The binder covers a patch of its target, a bacterial DUF1869 domain-containing protein, formed by a β-strand, a nearby helix and their adjoining loops.

Target sequence: MNDENKGFLLELINESNGLKAEKLFLNPKKLYIPEIAAEEIALLVSELDGKEKINDAALMVTMTNKNNGVSVDKDVDSAAELADAENAAQIVKDLINIIRGYDMDEETNICGW

Starting binder, a 76-residue minibinder: SEKEELKEVIKEIEEVLEELKGAKPKKKHRFKMDPEKASISDLIKVAYAFIKAAKKDPEYLNALKEVLEEAKKVVS

The two are predicted to dock like this:
């Protein structure tokens, strides 16, 4: 009847130790809202920092479309880059757009939802 | 056909990689695809997105090379 939607997996990985925090989004539309994307990233940073202090380690943000197994990541120099809400939101938006096959930096891409 | 379109995308990727061969980004982005789940259409869409991304940000050049390798496997 309906295809099972496996969702989009957002991961944050500490490149110095390989620890990660992740969250599955069955419908990623809300991640185009900058305040929501920034809050979700901040939650992942906090979870990761609680396992082992991040300090100035490089991080990697990964988005995976679980429906087709396509995955893309972006290196981030430090948690400070993700602490900037605008920057965090832009990173998430770009990853979603790329994995959906859209141009990066597009303001909204809701026609294909 | 989708294979024919993918061959055209391969040529475009190779042109972009040649155009940008002098770039030396310090970071790399990675692309992975599950060949049992992803369709040729999925690959074509993502390939165009990575072409545009690499033109704006050379850090995506590694990911674009990975897309090229996958596309060549599919058309062979």
């Amino acid at each position: 009847m309906n295809d099972e939607n496996k969702g989009f997996l957002l991961e944050l990985i500490n490149e110095s130790n390989g620890l990660k925090a992740e969250k599955l989004f069955l419908n990623p539309k809300k991640l185009y809202i900058p305040e929501i994307a920034a809050e979700e990233i901040a939650l992942l940073v906090s979870e990761l920092d609680g396992k082992e202090k991040i300090n100035d380690a490089a991080l990697m943000v990964t988005m995976t479309n679980k429906n087709n197994g396509v995955s893309v990541d972006k290196d981030v120099d430090s948690a400070a880059e993700l602490a900037d809400a605008e920057n965090a939101a832009q990173i998430v938006k770009d990853l979603i757009n790329i994995i959906r096959g859209y141009d990066m930096d597009e303001e909204t891409n809701i026609c294909g939802w | 056909s989708e294979k024919e379109e993918l061959k055209e995308v391969i040529k475009e990727i190779e042109e972009v990689l040649e155009e940008l061969k002098g770039a030396k980004p310090k970071k790399k982005h990675r692309f992975k695809m599950d060949p049992e789940k992803a369709s040729i259409s999925d690959l074509i869409k993502v390939a165009y997105a990575f072409i545009k991304a690499a033109k704006k940000d050379p850090e995506y050049l590694n990911a674009l090379k990975e897309v090229l390798e996958e596309a060549k496997k599919v058309v062979s």

All structures and binding effects here are computed from modelled interfaces, and none is measured. Mutations are always in the binder. Each trial is compared with the reference, the best design so far, which stays in place unless a variant beats it.

## Trial 1

Problem. Binder M33 lies against target V70, and K56 forms salt bridges with target D103 and D105. D42 and E59 graze target N68 and K74. Are M33→W, D42→S, K56→A and E59→Q expected to enhance or reduce affinity?

Solution. They are expected to reduce it. W33 keeps the V70 contact and Q59 hydrogen-bonds to K74, but both salt bridges disappear, along with packing on target G101 and M104. Loosening this edge of the site may explain the decline.

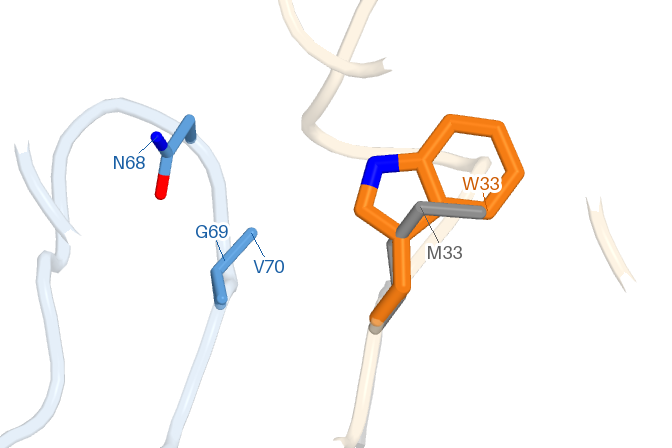
M33→W near target N68, G69 and V70, with the old side chain gray, the new one orange and target residues blue. In every panel, a dashed line is a polar contact in that particular model; the description keeps to bonds found in a majority of the models.

## Trial 2

Problem. Binder H29 hydrogen-bonds to the backbone of target D73 and rests on K74, while E70 makes no lasting contact. What is the verdict on H29→F with E70→K?

Solution. The prediction is neutral. F29 loses the hydrogen bond but packs against target K74 and L95, and binder K32 gains a salt bridge to D73. Gains and losses seem to cancel.

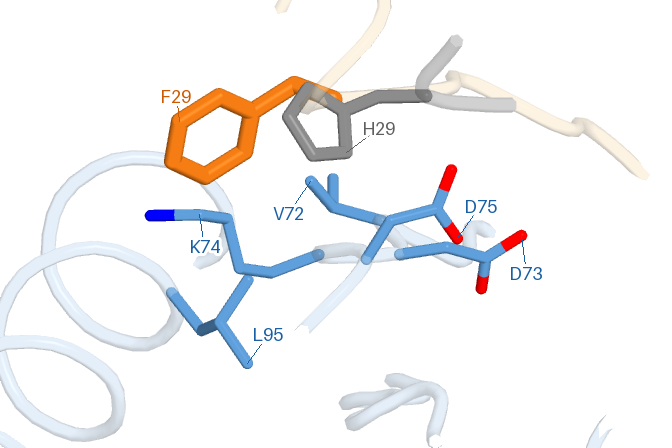
H29→F near target D73, K74 and L95.

## Trial 3

Problem. Binder K28 brushes target D73 and D75, K32 pairs backbones with S71, K37 touches N68, and Y60 covers I98 and M104. How do K28→R, K32→L, K37→E and Y60→F affect recognition?

Solution. Predicted recognition suffers. R28 gains hydrogen bonds to target D75 and a salt bridge to E81, though it approaches the positive K74. The other three keep their packing or pairing, so the contacts offer no clear explanation.

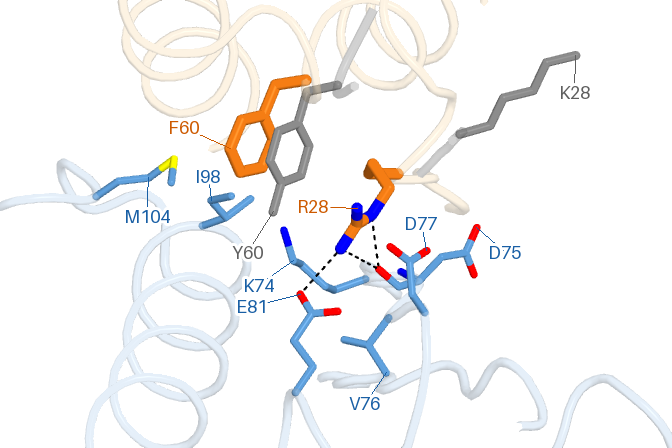
K28→R and Y60→F near target K74, D75, E81, I98 and M104.

## Trial 4

Problem. Binder R30 pairs backbones with target D73, F31 touches V70, K37 touches N68, and A49 sits against I98 and G101. Does a variant with R30→F, F31→L, K37→Q and A49→M gain or lose affinity?

Solution. It is predicted to lose heavily, and no reliable bound arrangement emerges. Altering the pairing strand while enlarging a small helix residue may spoil the fit, but no single cause can be identified.

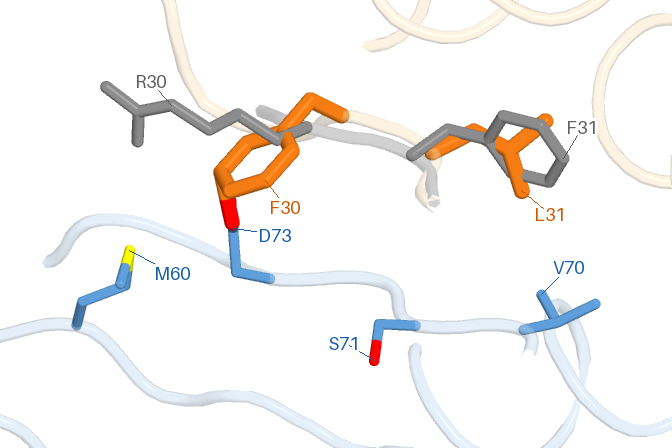
R30→F and F31→L near target V70, S71 and D73.

## Trial 5

Problem. Binder R30 rests on target D73, and K37 lies by N68, near the like-charged target K6. Do R30→Q and K37→E improve on the reference?

Solution. No, they are a predicted step backward. Q30 keeps the backbone pairing and E37 still touches N68. Both mutations make the binder more negative, which may suit this acidic target poorly.

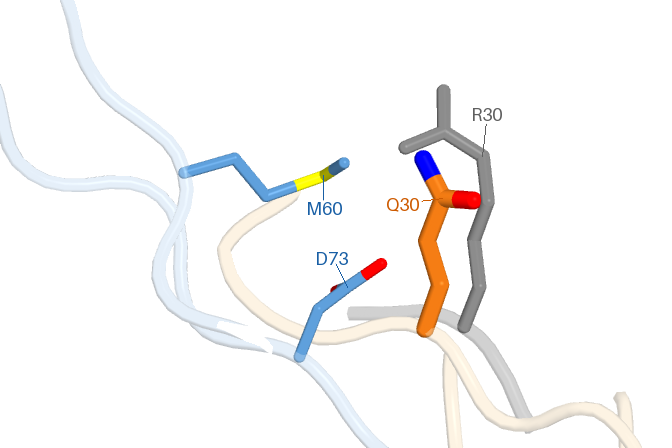
R30→Q near target M60 and D73.

## Trial 6

Problem. Binder A38 grazes target N68 and V70, D42 grazes N68, and E59 grazes K74, while D57 has no steady partner. What do A38→L, D42→E, D57→E and E59→Q do to binding?

Solution. Modelled binding is about unchanged. L38 packs against N68 and V70, but E57 approaches the negative target D94, and binder H29 and D34 lose hydrogen bonds to the target strand. These costs probably offset the new packing.

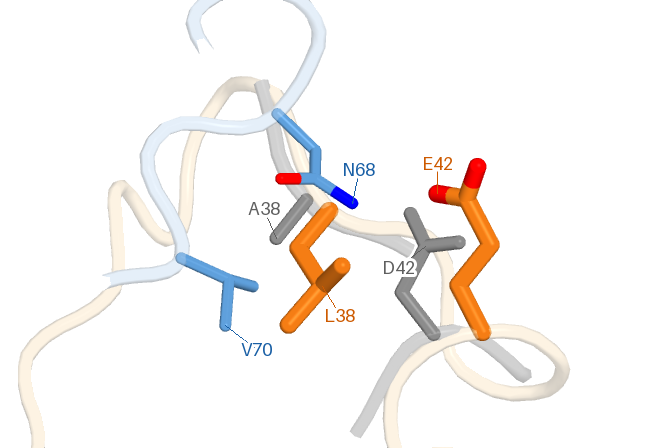
A38→L and D42→E near target N68 and V70.

## Trial 7

Problem. Binder H29 and R30 both hydrogen-bond to the backbone of target D73, and H29 also touches K74. Should H29→K with R30→V enhance or reduce affinity?

Solution. A reduction is expected. K29 puts a positive charge beside K74, and V30 only skims the target strand. Repulsion and lost pairing are likely contributors.

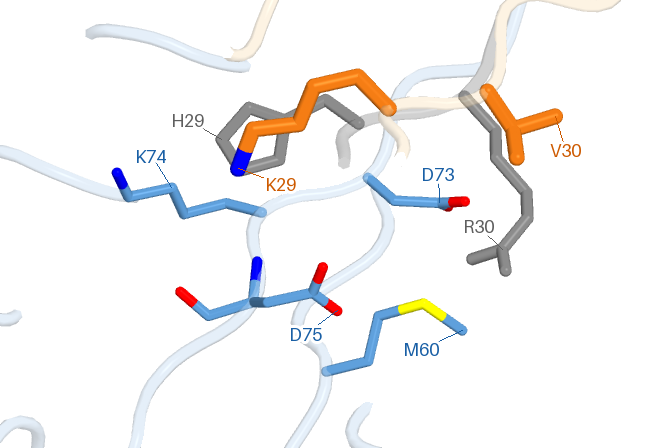
H29→K and R30→V near target D73, K74 and D75.

## Trial 8

Problem. Binder H29 contacts target D73 and K74, while K45 hardly reaches G101. What is the verdict on H29→I with K45→Y?

Solution. The pair is predicted to be strongly beneficial and becomes the reference. I29 keeps the K74 packing. Y45 hydrogen-bonds to target R100 and the backbone of N97, and lies against R100, G101 and Y102. Tyrosine offers a broad ring and a polar tip at the end of the target helix, plausibly outweighing the lost bridge from binder K56 to target D105. Neither mutation is tested alone.

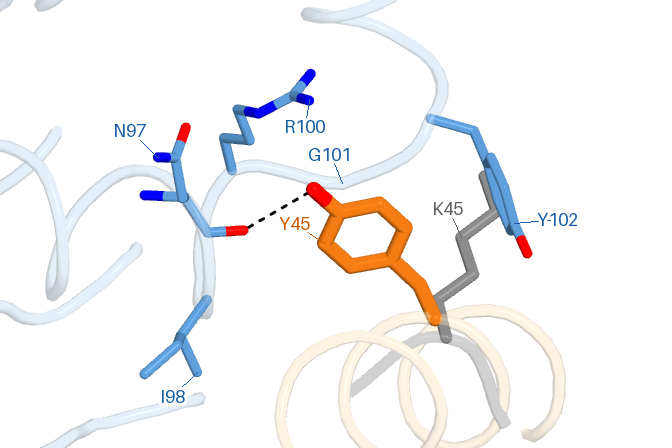
K45→Y near target N97, R100, G101 and Y102.

## Trial 9

Problem. Binder Y45 engages target N97 and R100 through Y102, and V46 touches V70. How do Y45→H and V46→F affect recognition?

Solution. Predicted recognition suffers badly. F46 reaches target V70, I98 and G101, but H45 only brushes G101. Histidine may be too short to replace tyrosine, and the bulkier F46 may crowd the interface.

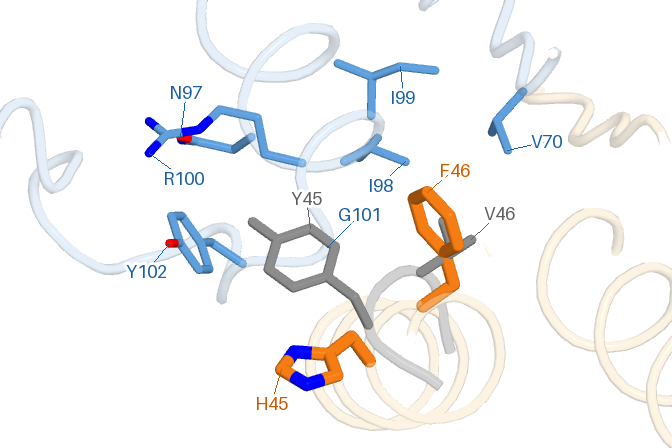
Y45→H and V46→F near target V70, N97, I98, R100 and G101.

## Trial 10

Problem. Binder K37 touches target N68, and A53 now lacks a steady contact. Does the variant with K37→L and A53→M gain or lose affinity?

Solution. It gains predicted affinity and becomes the reference. L37 packs on target N68 and G69, while M53 reaches D94 and I98. Both nonpolar side chains appear to cover surface that was left open.

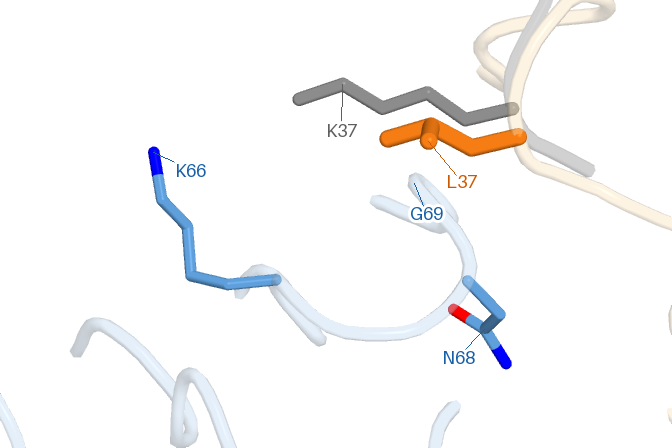
K37→L near target K66, N68 and G69.

## Trial 11

Problem. Binder K28 pairs backbones with target D75 and forms a salt bridge with D77. Y45 hydrogen-bonds to target N97 and R100. Do K28→Y and Y45→L improve on the reference?

Solution. No, the prediction is a large step backward. Y28 keeps the pairing but loses the bridge. L45 touches only target G101, and its lack of both ring and hydroxyl probably matters.

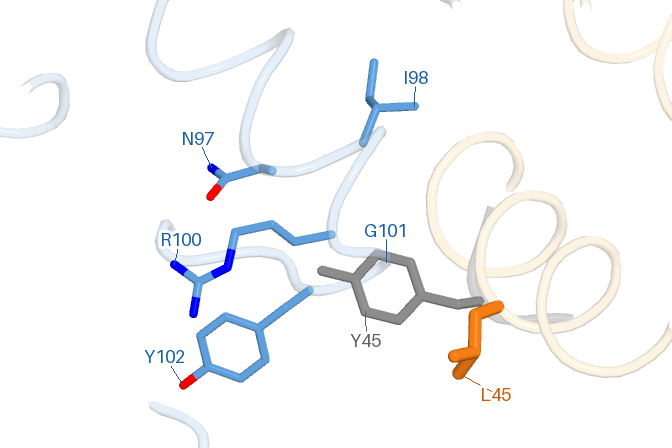
Y45→L near target N97, R100, G101 and Y102.

## Trial 12

Problem. Binder S41 grazes target Y102, and F50 sits against V72 and I98. What do S41→E and F50→W do to binding?

Solution. They severely impair predicted binding, leaving no dependable model of the complex. Tryptophan may be too large for the space between target strand and helix, though the added negative charge could also contribute.

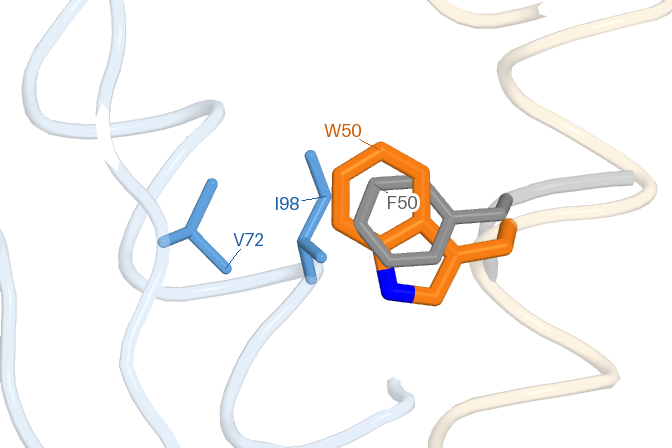
F50→W near target V72 and I98.

## Trial 13

Problem. Binder F31 rests on target V70, and Y60 on I98. Should F31→Y with Y60→F enhance or reduce affinity?

Solution. A reduction is expected. Y31 merely brushes target S71 and V72, F60 loosens from I98, and binder F50 loses V72. The added hydroxyl at 31 may disturb a nonpolar cluster.

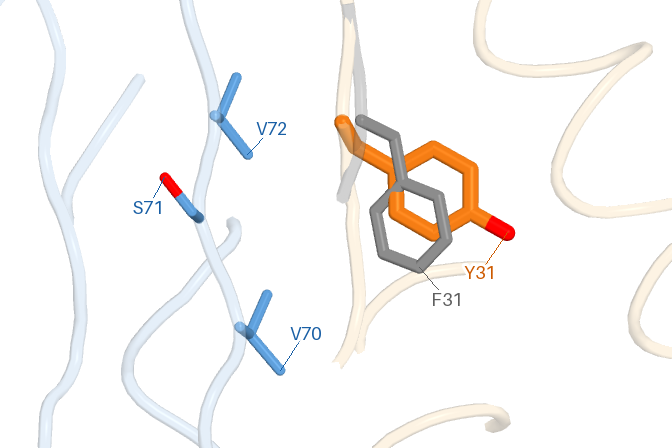
F31→Y near target V70, S71 and V72.

## Trial 14

Problem. Binder D34 pairs backbones with target G69, S41 grazes Y102, M53 covers D94 and I98, and Y60 touches I98. What is the verdict on D34→E, S41→D, M53→A and Y60→F?

Solution. They are predicted to be detrimental. Only position 53 loses its contacts, suggesting that alanine is too short there. However, Y60→F has also appeared in two earlier losing variants and may share the blame.

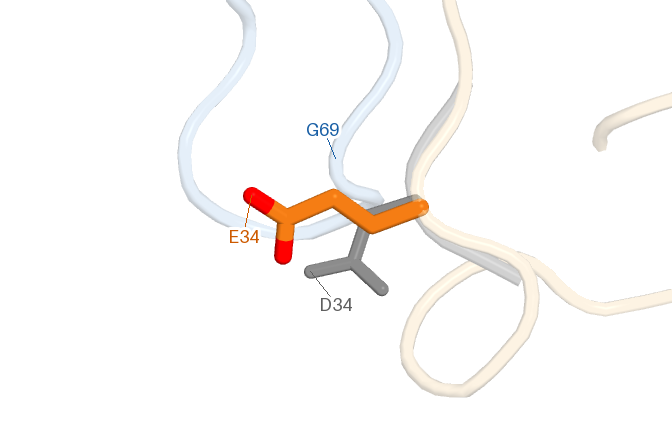
D34→E near target G69.

## Trial 15

Problem. Binder I29 touches target K74, D34 pairs with G69, D42 touches N68, and I44 grazes Y102. How do I29→D, D34→L, D42→Y and I44→T affect recognition?

Solution. Predicted recognition suffers greatly, and the binder finds no convincing placement. Aspartate at 29 may destabilise the binder strand, and tyrosine at 42 may crowd the target loop, but there are no contacts to check these ideas against.

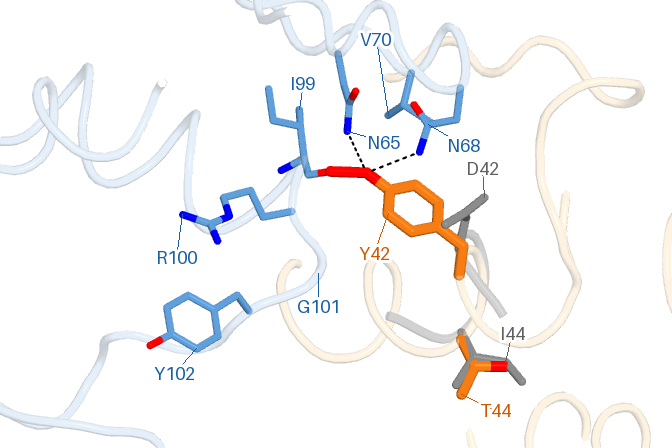
D42→Y and I44→T near target N68, V70, G101 and Y102.

## Trial 16

Problem. Binder R30 now forms salt bridges with target D73 and D75, and K32 with D73. A38 pairs backbones with target N68, while K65 has no steady contact. Do R30→H, K32→H, A38→V and K65→R gain or lose affinity?

Solution. They gain predicted affinity, and all are carried forward. These salt bridges go, but backbone pairing survives, H32 hydrogen-bonds to D73, and V38 adds packing on target G69. R65 makes no lasting contact. A closer fit may compensate for the lost charges, though credit cannot be divided.

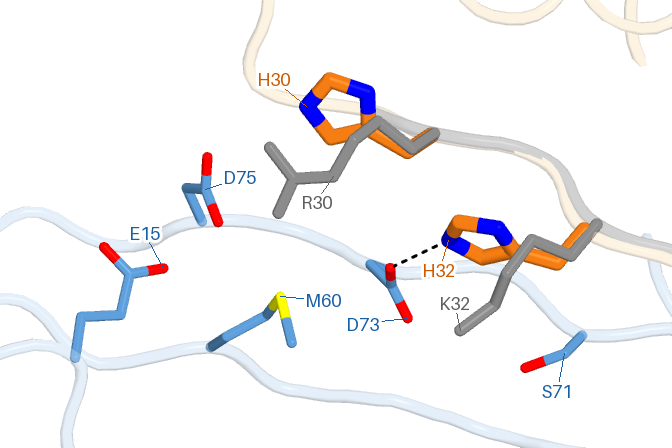
R30→H and K32→H near target S71, D73 and D75.

## Trial 17

Problem. Binder I29 touches target K74, H32 bonds to S71 and D73, A49 touches I98, and F50 covers V72 and I98. Do I29→P, H32→F, A49→E and F50→T improve on the reference?

Solution. No, they are a large predicted setback. P29 loses K74, F32 loses the D73 bond, and T50 hardly reaches I98, while E49 presses against target N97 and I98. Proline probably distorts the strand, and the polar replacements seem ill suited to I98.

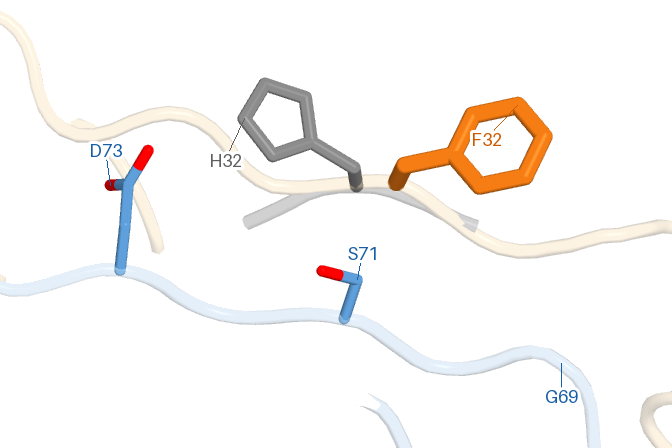
H32→F near target G69, S71 and D73.

## Trial 18

Problem. Binder L37 touches target G69, and Y45 bonds to N97 while covering R100 through Y102. What do L37→F and Y45→L do to binding?

Solution. They greatly impair predicted binding. F37 adds target N68, but L45 retains only Y102, and binder A49 and M53 lose helix contacts. Every replacement of Y45 accompanies a large decline, pointing to its importance, although each comes with another mutation.

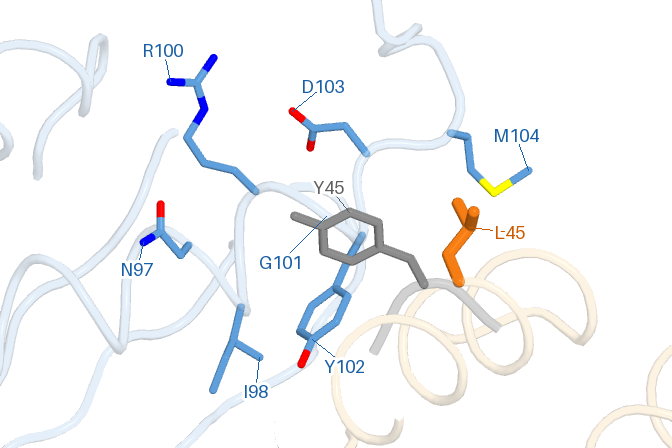
Y45→L near target N97, R100, G101 and Y102.

## What the target wants

The best design comes from trial 16 and is predicted to bind far better than the start. It carries H29→I, R30→H, K32→H, K37→L, A38→V, K45→Y, A53→M and K65→R.

Final binder: SEKEELKEVIKEIEEVLEELKGAKPKKKIHFHMDPELVSISDLIYVAYAFIKMAKKDPEYLNALREVLEEAKKVVS

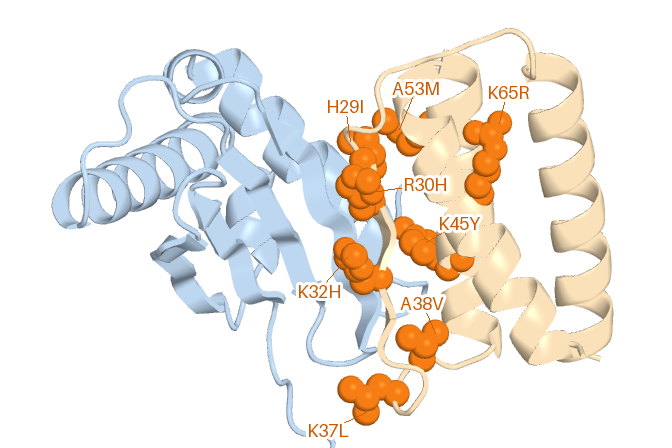
The final complex, with the target pale blue, the binder pale orange and side chains that differ from the start as orange spheres.

The predictions favor continuous backbone pairing, from binder positions 28, 30, 32, 34 and 38 to target D75, D73, S71, G69 and N68. Along that edge, they favor isoleucine at 29 against target K74, histidines at 30 and 32, and aliphatic side chains at 37 and 38. Binder K28 and E59 supply complementary charges to target D77 and K74.

They also favor a largely nonpolar centre, with binder F31 and V46 on target V70, F50 between V72 and I98, and A49, M53 and Y60 around I98. At position 45 they prefer tyrosine, whose ring and hydroxyl suit the end of the target helix.

The changes to avoid, inferred from combined mutations, are shorter side chains at 45 or 53, replacements for F31, F50 or Y60, bulk at 46 or 49, charge or proline at 29, and glutamate at 37.